Substitutions in a nanobody against a bacterial nucleotidyltransferase family protein

Our target, a bacterial nucleotidyltransferase family protein: MNQGISMLDTLRDFVTRIGGLGIEYMISGSYAMSVYGEIRTTRDIDVVIELRREDVLRFAEAFRDGYYVSDDSIRSAISRRSMFNMVSHEYGGKIDCIIGKDSVFARESFGRRRRANIADGEVWVTTKEDLILAKLNWARDTHSGMQIRDIANLTDSDYDAEYVEGWIENLGLEGIWSEVTAWKTQREKTEG

Our starting nanobody: EVQLVESGGGLVQPGGSLTLSCAASGFTVSGAFNAWYRQAPGKKRELVAGIDAFGATYYMDSVKGRFTISRDNAKNSVYLQMNSLRAEDTAVYYCATEPPSFYESVDVWGQGTLVTVSS

This is the structural model for those sequences.
């Protein structure tokens, strides 16, 4: 079966359920990359959610019928500003629900989220620039080859370089940014 | 660099047991969603078992009661205990982990370990 169809079914189902709750969100991660020209087949959808403690019961009730989800994990994720997972019974996809961080960057990037039209519906998605910055922030500590490659691919086409460079300085990302640049240079030569 | 290395696969008789191990480096498993997937030849990869950052576990229906996922924070490792193995459990098993980050759960995958259940 076509995995791209399964991912779209999971996304449509998520958007339908969360839309009925009035809870703010944005798509990030691998699916957000596909909006910016990196089409990948995946069962995982990364979502940054503005989920408050008073929302937990109605959120869980809205998803319980079609997803494995742990109420205790939701509460813990909110308390620690981390994440919880939901696994779709019907479509086989996993939704990674990330509680937004309480940093200046996190608040500004969430406010910058944009609409994207995907197969009969609008979804909220992070900007390309903020996706680049989020991946740099992760790769700074991990030096993940996959994240470096993702950043390189996102920066192969036009983006707001001044905005990104400003946040690179602010967040201390110069080192990992140099690693990405070096990786792109080596890729173009195909050997060193 | 972030890496996962699986081990413990092999040839086993039906009804036998194996323990798969997954050693992580470059990040800690304790704050992540950790999972085992499997892929048989010609089939799509499927989630077998998972354990989230808070200890909640998930198992696919066909392995529930036979497989147990666990995490050892001191060894920075994730395990899959597989009991009462069946021929249909034959597959390459992959460890995956999703440490939380700013705006995504970043998938880290191992290279896989082969489990063959055969007489």
């Amino acid at each position: 079966m076509n995995q791209g169809i399964s991912m779209l079914d999971t996304l449509r189902d998520f958007v339908t359920r969360i839309g009925g709750l009035g809870i703010e969100y944005m798509i990030s991660g691998s699916y957000a990359m596909s909006v910016y020209g990196e089409i990948r087949t995946t069962r995982d959808i990364d979502v940054v959610i503005e989920l408050r403690r008073e929302d937990v019961l109605r959120f869980a009730e809205a998803f319980r019928d079609g997803y494995y989800v742990s109420d205790d994990s939701i509460r813990s994720a909110i308390s620690r500003r981390s994440m919880f997972n939901m696994v779709s019974h019907e479509y086989g996809g996993k939704i990674d629900c990330i509680i937004g961080k309480d940093s200046v960057f996190a608040r500004e990037s969430f406010g910058r989220r944009r609409r994207a039209n995907i197969a009969d519906g609008e979804v909220w998605v992070t900007t390309k620039e903020d996706l680049i910055l989020a991946k740099l922030n992760w790769a700074r500590d991990t030096h993940s080859g996959m994240q470096i490659r993702d950043i390189a691919n996102l920066t192969d086409s036009d983006y707001d370089a001044e905005y990104v460079e400003g946040w690179i300085e602010n967040l201390g990302l110069e080192g990992i940014w140099s690693e990405v640049t070096a990786w792109k240079t080596q890729r173009e030569k195909t050997e060193g | 660099e972030v890496q996962l290395v699986e081990s413990g696969g092999g040839l086993v008789q039906p009804g036998g047991s194996l323990t798969l191990s997954c050693a992580a480096s470059g990040f800690t498993v304790s704050g992540a969603f950790n999972a085992w997937y499997r892929q048989a030849p010609g089939k799509k990869r499927e989630l077998v078992a998972g354990i989230d950052a808070f200890g909640a576990t998930y198992y696919m229906d066909s392995v529930k009661g036979r497989f147990t996922i666990s995490r050892d924070n001191a060894k920075n490792s994730v395990y899959l205990q597989m009991n009462s193995l069946r021929a249909e459990d034959t597959a390459v098993y992959y460890c995956a982990t999703e440490p939380p980050s700013f705006y995504e759960s970043v998938d880290v995958w191992g290279q896989g370990t082969l489990v063959t259940v055969s007489s």

The site combines target strands carrying D46, M83, K94 and D96, helices carrying S73, F105, K135 and W138, and loop residues such as D44 and Y68. Both chains are numbered sequentially, without an antibody scheme. Every structure and binding outcome here comes from prediction, and none is measured. Each variant is built on the best design so far, the incumbent, and its substitution is kept only if it ranks higher.

Binder Y103, in CDR3, lies against target M26, V48, F105, S109 and A134 and hydrogen-bonds to S28, A106 and S109. Does Y103L leave binding better or worse? Far worse, by prediction. The variant cannot be placed reliably on the target, so no contacts explain why.

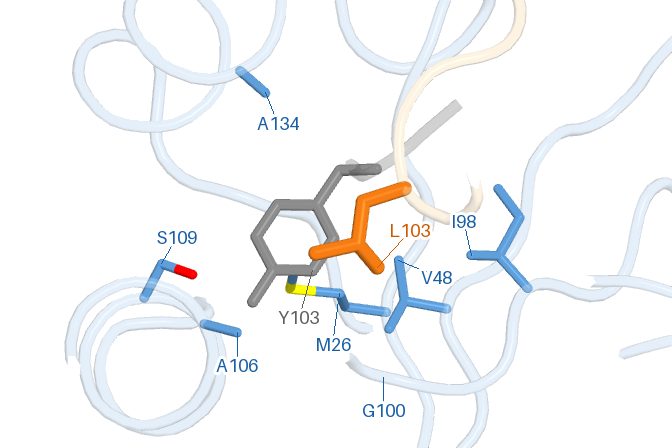
Y103L laid onto the earlier pose, with the old side chain gray, the new one orange, and target residues including M26, V48 and S109 blue. These views use one predicted model apiece and draw its polar contacts as dashes; the text goes by what most predictions agree on, which may be fewer bonds.

In CDR2, binder F54 rests on target S73, S76, A77 and R80. Tighter or looser after F54I? Tighter, the prediction says, and this becomes the incumbent. Isoleucine meets target D72 and S73, while binder F102 reaches target A134 and binder W109 reaches target R43. Perhaps the benefit lies in how the rest of the nanobody settles.

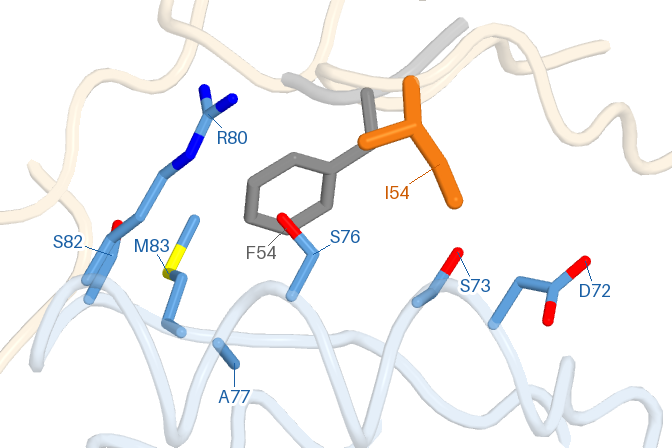
F54I beside target D72, S73, S76 and R80.

Binder E98, in CDR3, forms a salt bridge with target K94 but sits near the acidic D44 and D96. Does E98S lose or gain affinity? It gains predicted affinity, and we carry it forward. Serine hydrogen-bonds to target K94, which now pairs with binder D107. Removing a negative charge probably eases repulsion while leaving the lysine satisfied.

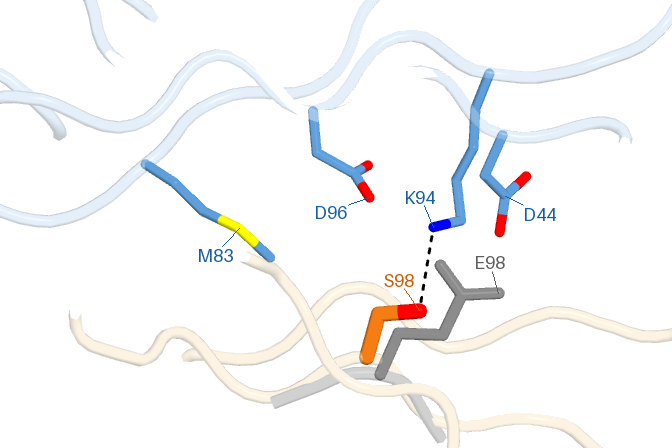
E98S with target D44, K94 and D96.

Further along CDR3, binder P100 touches target M83. Is P100W harmful or helpful? Very harmful to the modelled complex. Tryptophan reaches target M83 and W138, but the nanobody shifts, parting its F102 from target F105 and its Y103 from target M26. Proline's restricted backbone may be shaping the loop.

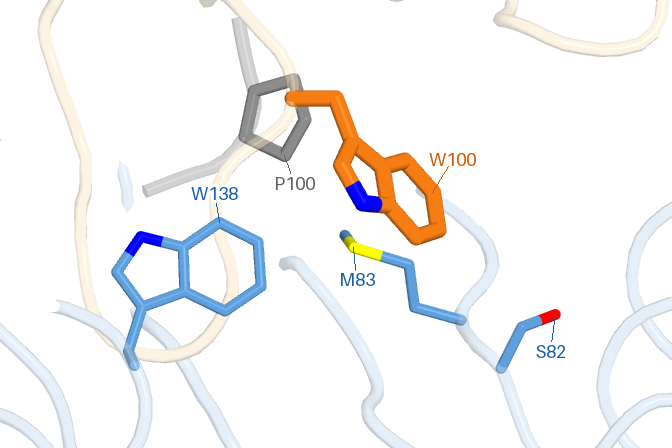
P100W near target S82, M83 and W138, with the old binder laid onto the new pose.

What is the net effect of P100T, which replaces that same proline against target M83 with something compact? A large loss in predicted binding. Threonine finds no lasting partner, the pose moves, and binder F102 leaves target K101 and F105. Bulk alone therefore seems an insufficient explanation here.

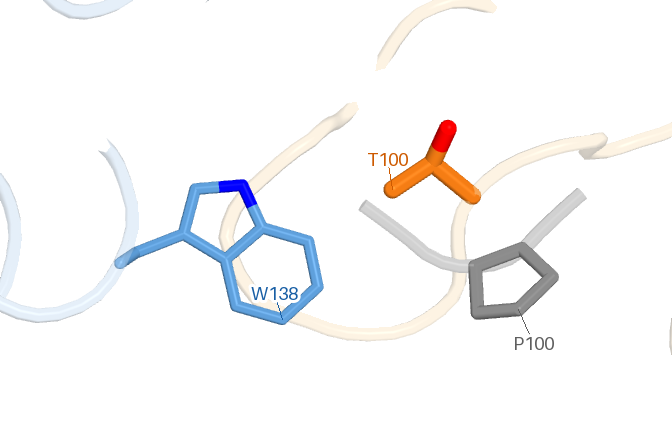
P100T near target W138, with the old binder laid onto the new pose.

Binder S105, in CDR3, nestles against target M83 and D96 and makes a backbone hydrogen bond to D46. Is S105H likely to strengthen binding? No, it is expected to weaken it greatly. Histidine hydrogen-bonds to target D46 and D96, yet binder E104 loses its packing with target D46 and its bond to Q147, and binder Y103 eases off target S109. The ring plausibly makes room at its neighbours' expense.

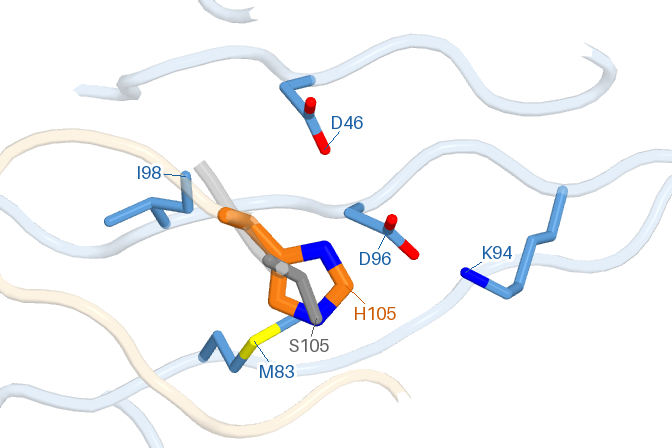
S105H among target D46, M83 and D96.

Back in CDR2, binder Y58 leans on target Y68 and V87. Can you tell me whether Y58L binds better or worse? Worse, as computed. Leucine keeps target Y68 but trades V87 for V69, and some CDR3 packing goes too. A flat ring may span this patch better than a branched chain.

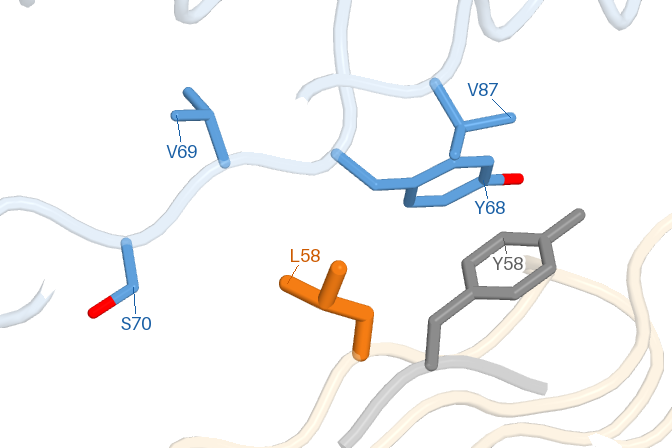
Y58L with target Y68, V69 and V87.

Binder P99, in CDR3, only grazes target M83 and W138. Tighter or looser after P99L? Predicted tighter, so it joins F54I and E98S in the incumbent. Leucine makes just as little contact, but binder F102 regains target A134, which it lost with E98S, and binder S105 hydrogen-bonds to target D96. Binder D107 loses its salt bridge. The benefit looks indirect, perhaps through a freer backbone.

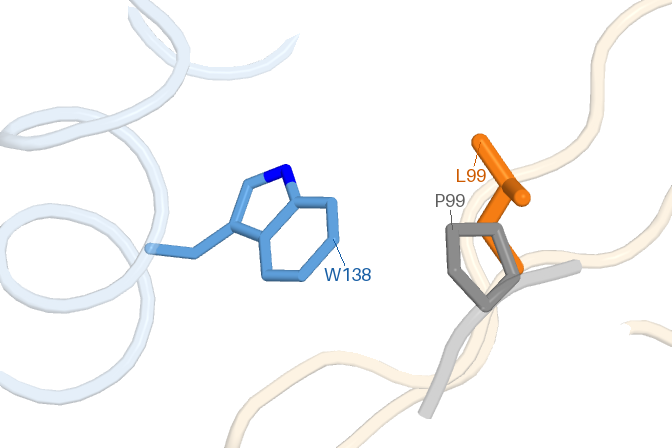
P99L beside target W138.

Binder Y103 now sits against target M26, V48 and A134, with its original hydrogen bonds. Does Y103L lose or gain affinity on this incumbent? Neither, in the prediction. Leucine retains that packing and the backbone bond to target S28, and adds D130. Since the same substitution was so damaging earlier, the intervening changes may have made the interface less dependent on tyrosine.

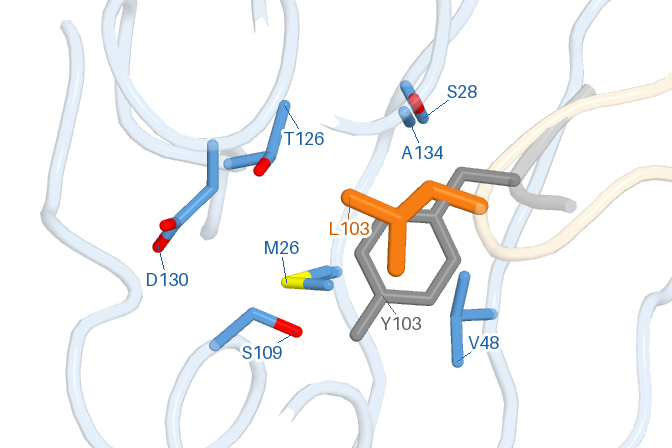
Y103L among target M26, V48, D130 and A134.

Binder I54 contacts target D72 and S73. Is I54Y harmful or helpful? Roughly neutral in the model, so isoleucine stays. Tyrosine recovers the contacts phenylalanine had and hydrogen-bonds to the backbone of target M83. A ring is evidently acceptable here, and that bond may supply what phenylalanine lacked.

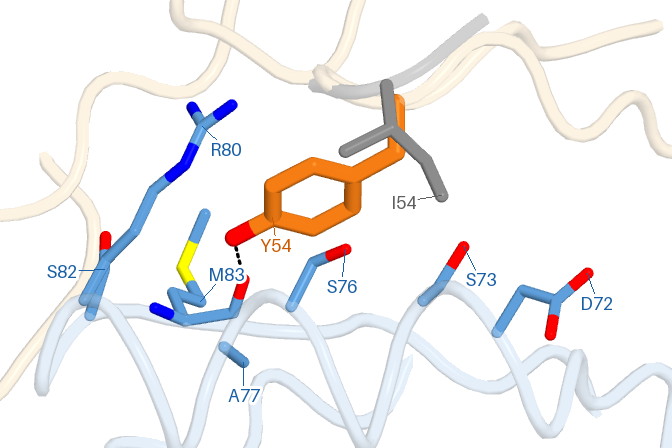
I54Y with target S73, S76, R80 and M83.

Binder D107, in CDR3, lies near the similarly charged target D44. What is the net effect of D107E? Essentially none on predicted binding. The longer side chain forms salt bridges with target R43 and K94 but remains close to D44. The cost of ordering a more flexible chain may offset the attraction.

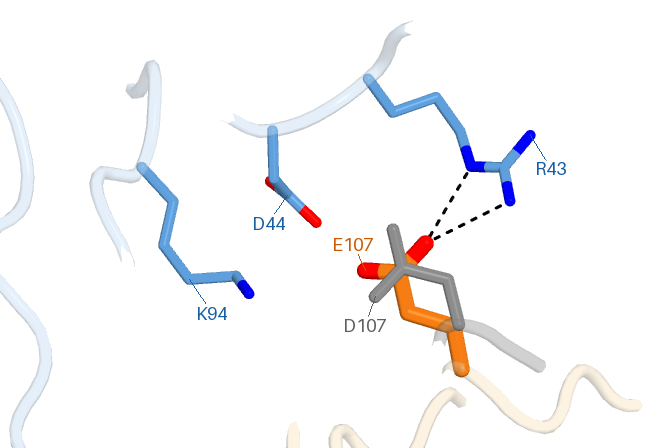
D107E near target R43, D44 and K94.

Return to binder Y103, still against target M26, V48 and A134. Is Y103N likely to strengthen binding? No, it is predicted to be neutral. Asparagine gives up target A134 and A106 but keeps M26, V48 and the bonds to S28 and S109. Tyrosine, leucine and asparagine share the M26, V48 and S28 contacts, which may suffice in this incumbent.

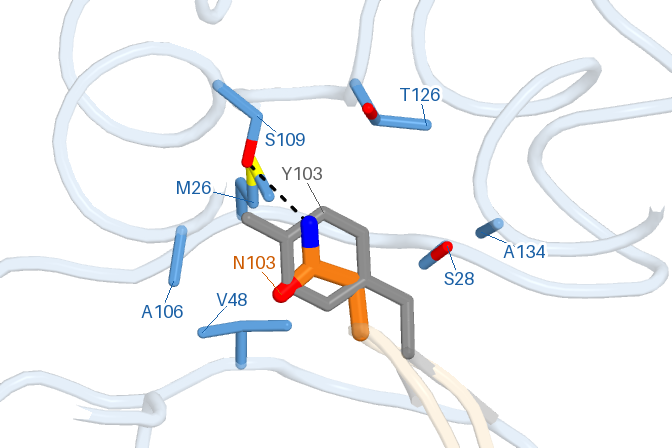
Y103N among target M26, S28, V48 and S109.

Next door, binder E104 touches target G29 and the acidic D46 and forms a salt bridge with K135. Does E104R leave binding better or worse? Worse, the calculation says. Arginine hydrogen-bonds to target Q147 but brings positive charge beside K135, and binder Y103 loses its hold on target S109 and A134. Turning that salt bridge into repulsion is the likely cost.

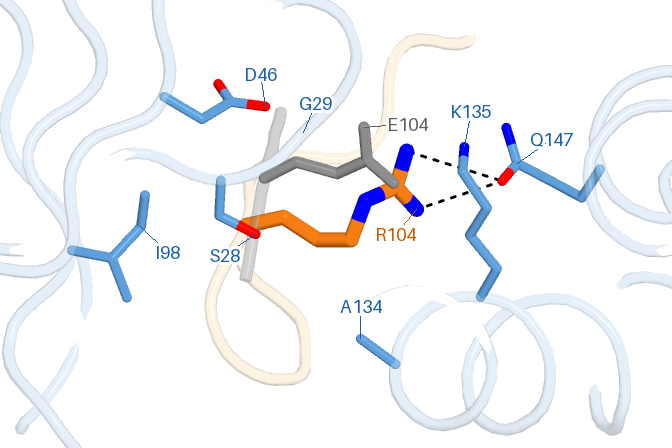
E104R with target D46, K135 and Q147.

Binder P100 still rests on target M83. Tighter or looser after P100F? Much looser, as modelled. Phenylalanine touches target S82, M83, I98 and K101, so the contacts do not explain the loss. What it shares with tryptophan and threonine is the absence of proline's ring, which again suggests a role in loop shape.

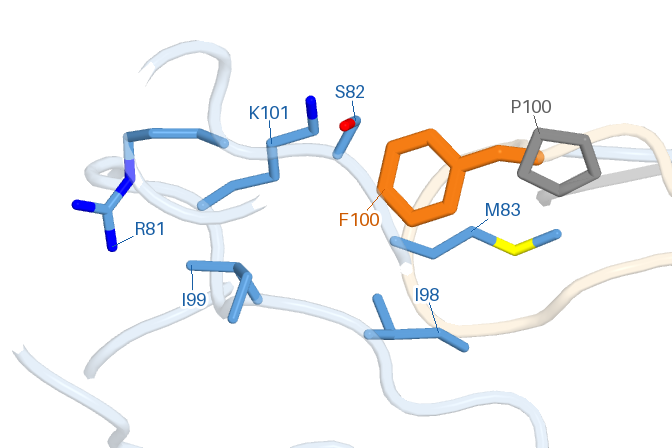
P100F beside target S82, M83, I98 and K101.

Y58F removes only the hydroxyl from the binder ring lying on target Y68 and V87. Does it lose or gain affinity? Neither, by prediction, and tyrosine stays. Phenylalanine keeps those partners, while the backbone bond to target Y68 passes from binder T57 to Y59. Set beside leucine, this suggests the ring matters more than the hydroxyl.

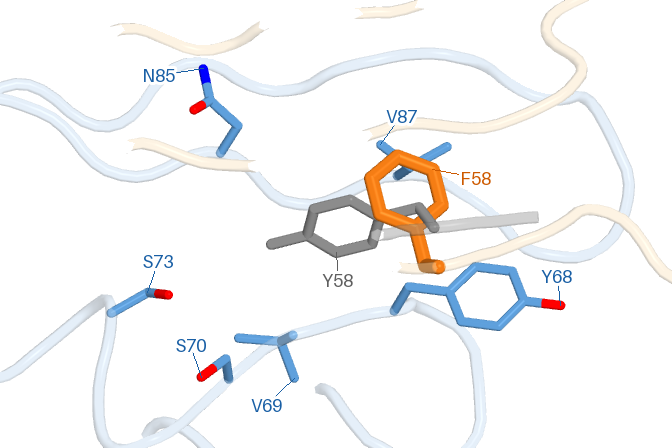
Y58F with target Y68, V69 and V87.

In CDR1, binder F33 lies against target N85 and K94. Is F33Y harmful or helpful? Harmful to predicted binding. Tyrosine keeps the same partners and binder Y37 picks up target R43, so the contacts offer no clear cause. Possibly the hydroxyl sheds water without finding a hydrogen bond in return.

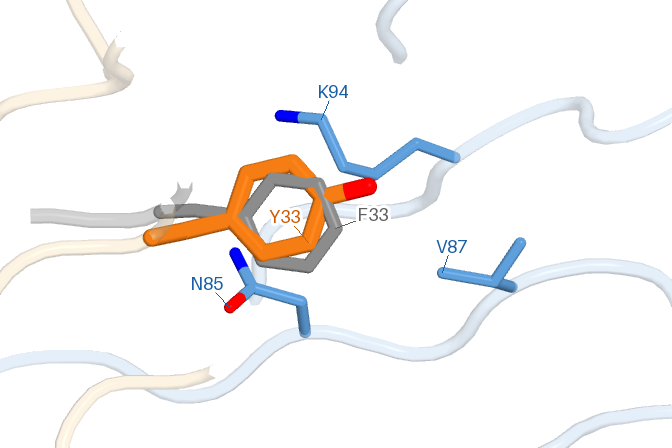
F33Y near target N85, V87 and K94.

The best design overall is F54I+E98S+P99L, predicted to bind far better than the start, with a confidently modelled interface.

Its sequence: EVQLVESGGGLVQPGGSLTLSCAASGFTVSGAFNAWYRQAPGKKRELVAGIDAIGATYYMDSVKGRFTISRDNAKNSVYLQMNSLRAEDTAVYYCATSLPSFYESVDVWGQGTLVTVSS

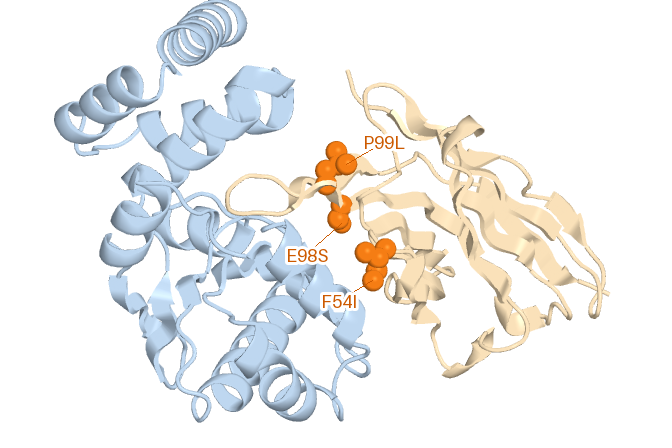
The whole final complex, with the target pale blue, the binder pale orange and the side chains of F54I+E98S+P99L as orange spheres.

So what does this target want? The predictions favor an interface carried mainly by the binder's CDR3: a small, neutral hydrogen-bonding residue at 98 facing target K94, leucine over proline at 99, proline at 100, an acid at 104 for target K135, and a small serine at 105. Binder F102 and Y103 supply packing, though 103 accepts leucine or asparagine in the improved design. Elsewhere on the binder, they favor phenylalanine at 33, isoleucine or tyrosine at 54, and an aromatic ring at 58.

They argue against an acid at binder position 98, replacing proline 100, arginine at 104, histidine at 105, leucine at 58 and a hydroxyl at 33. They also caution against choosing a side chain merely because it touches more of the target.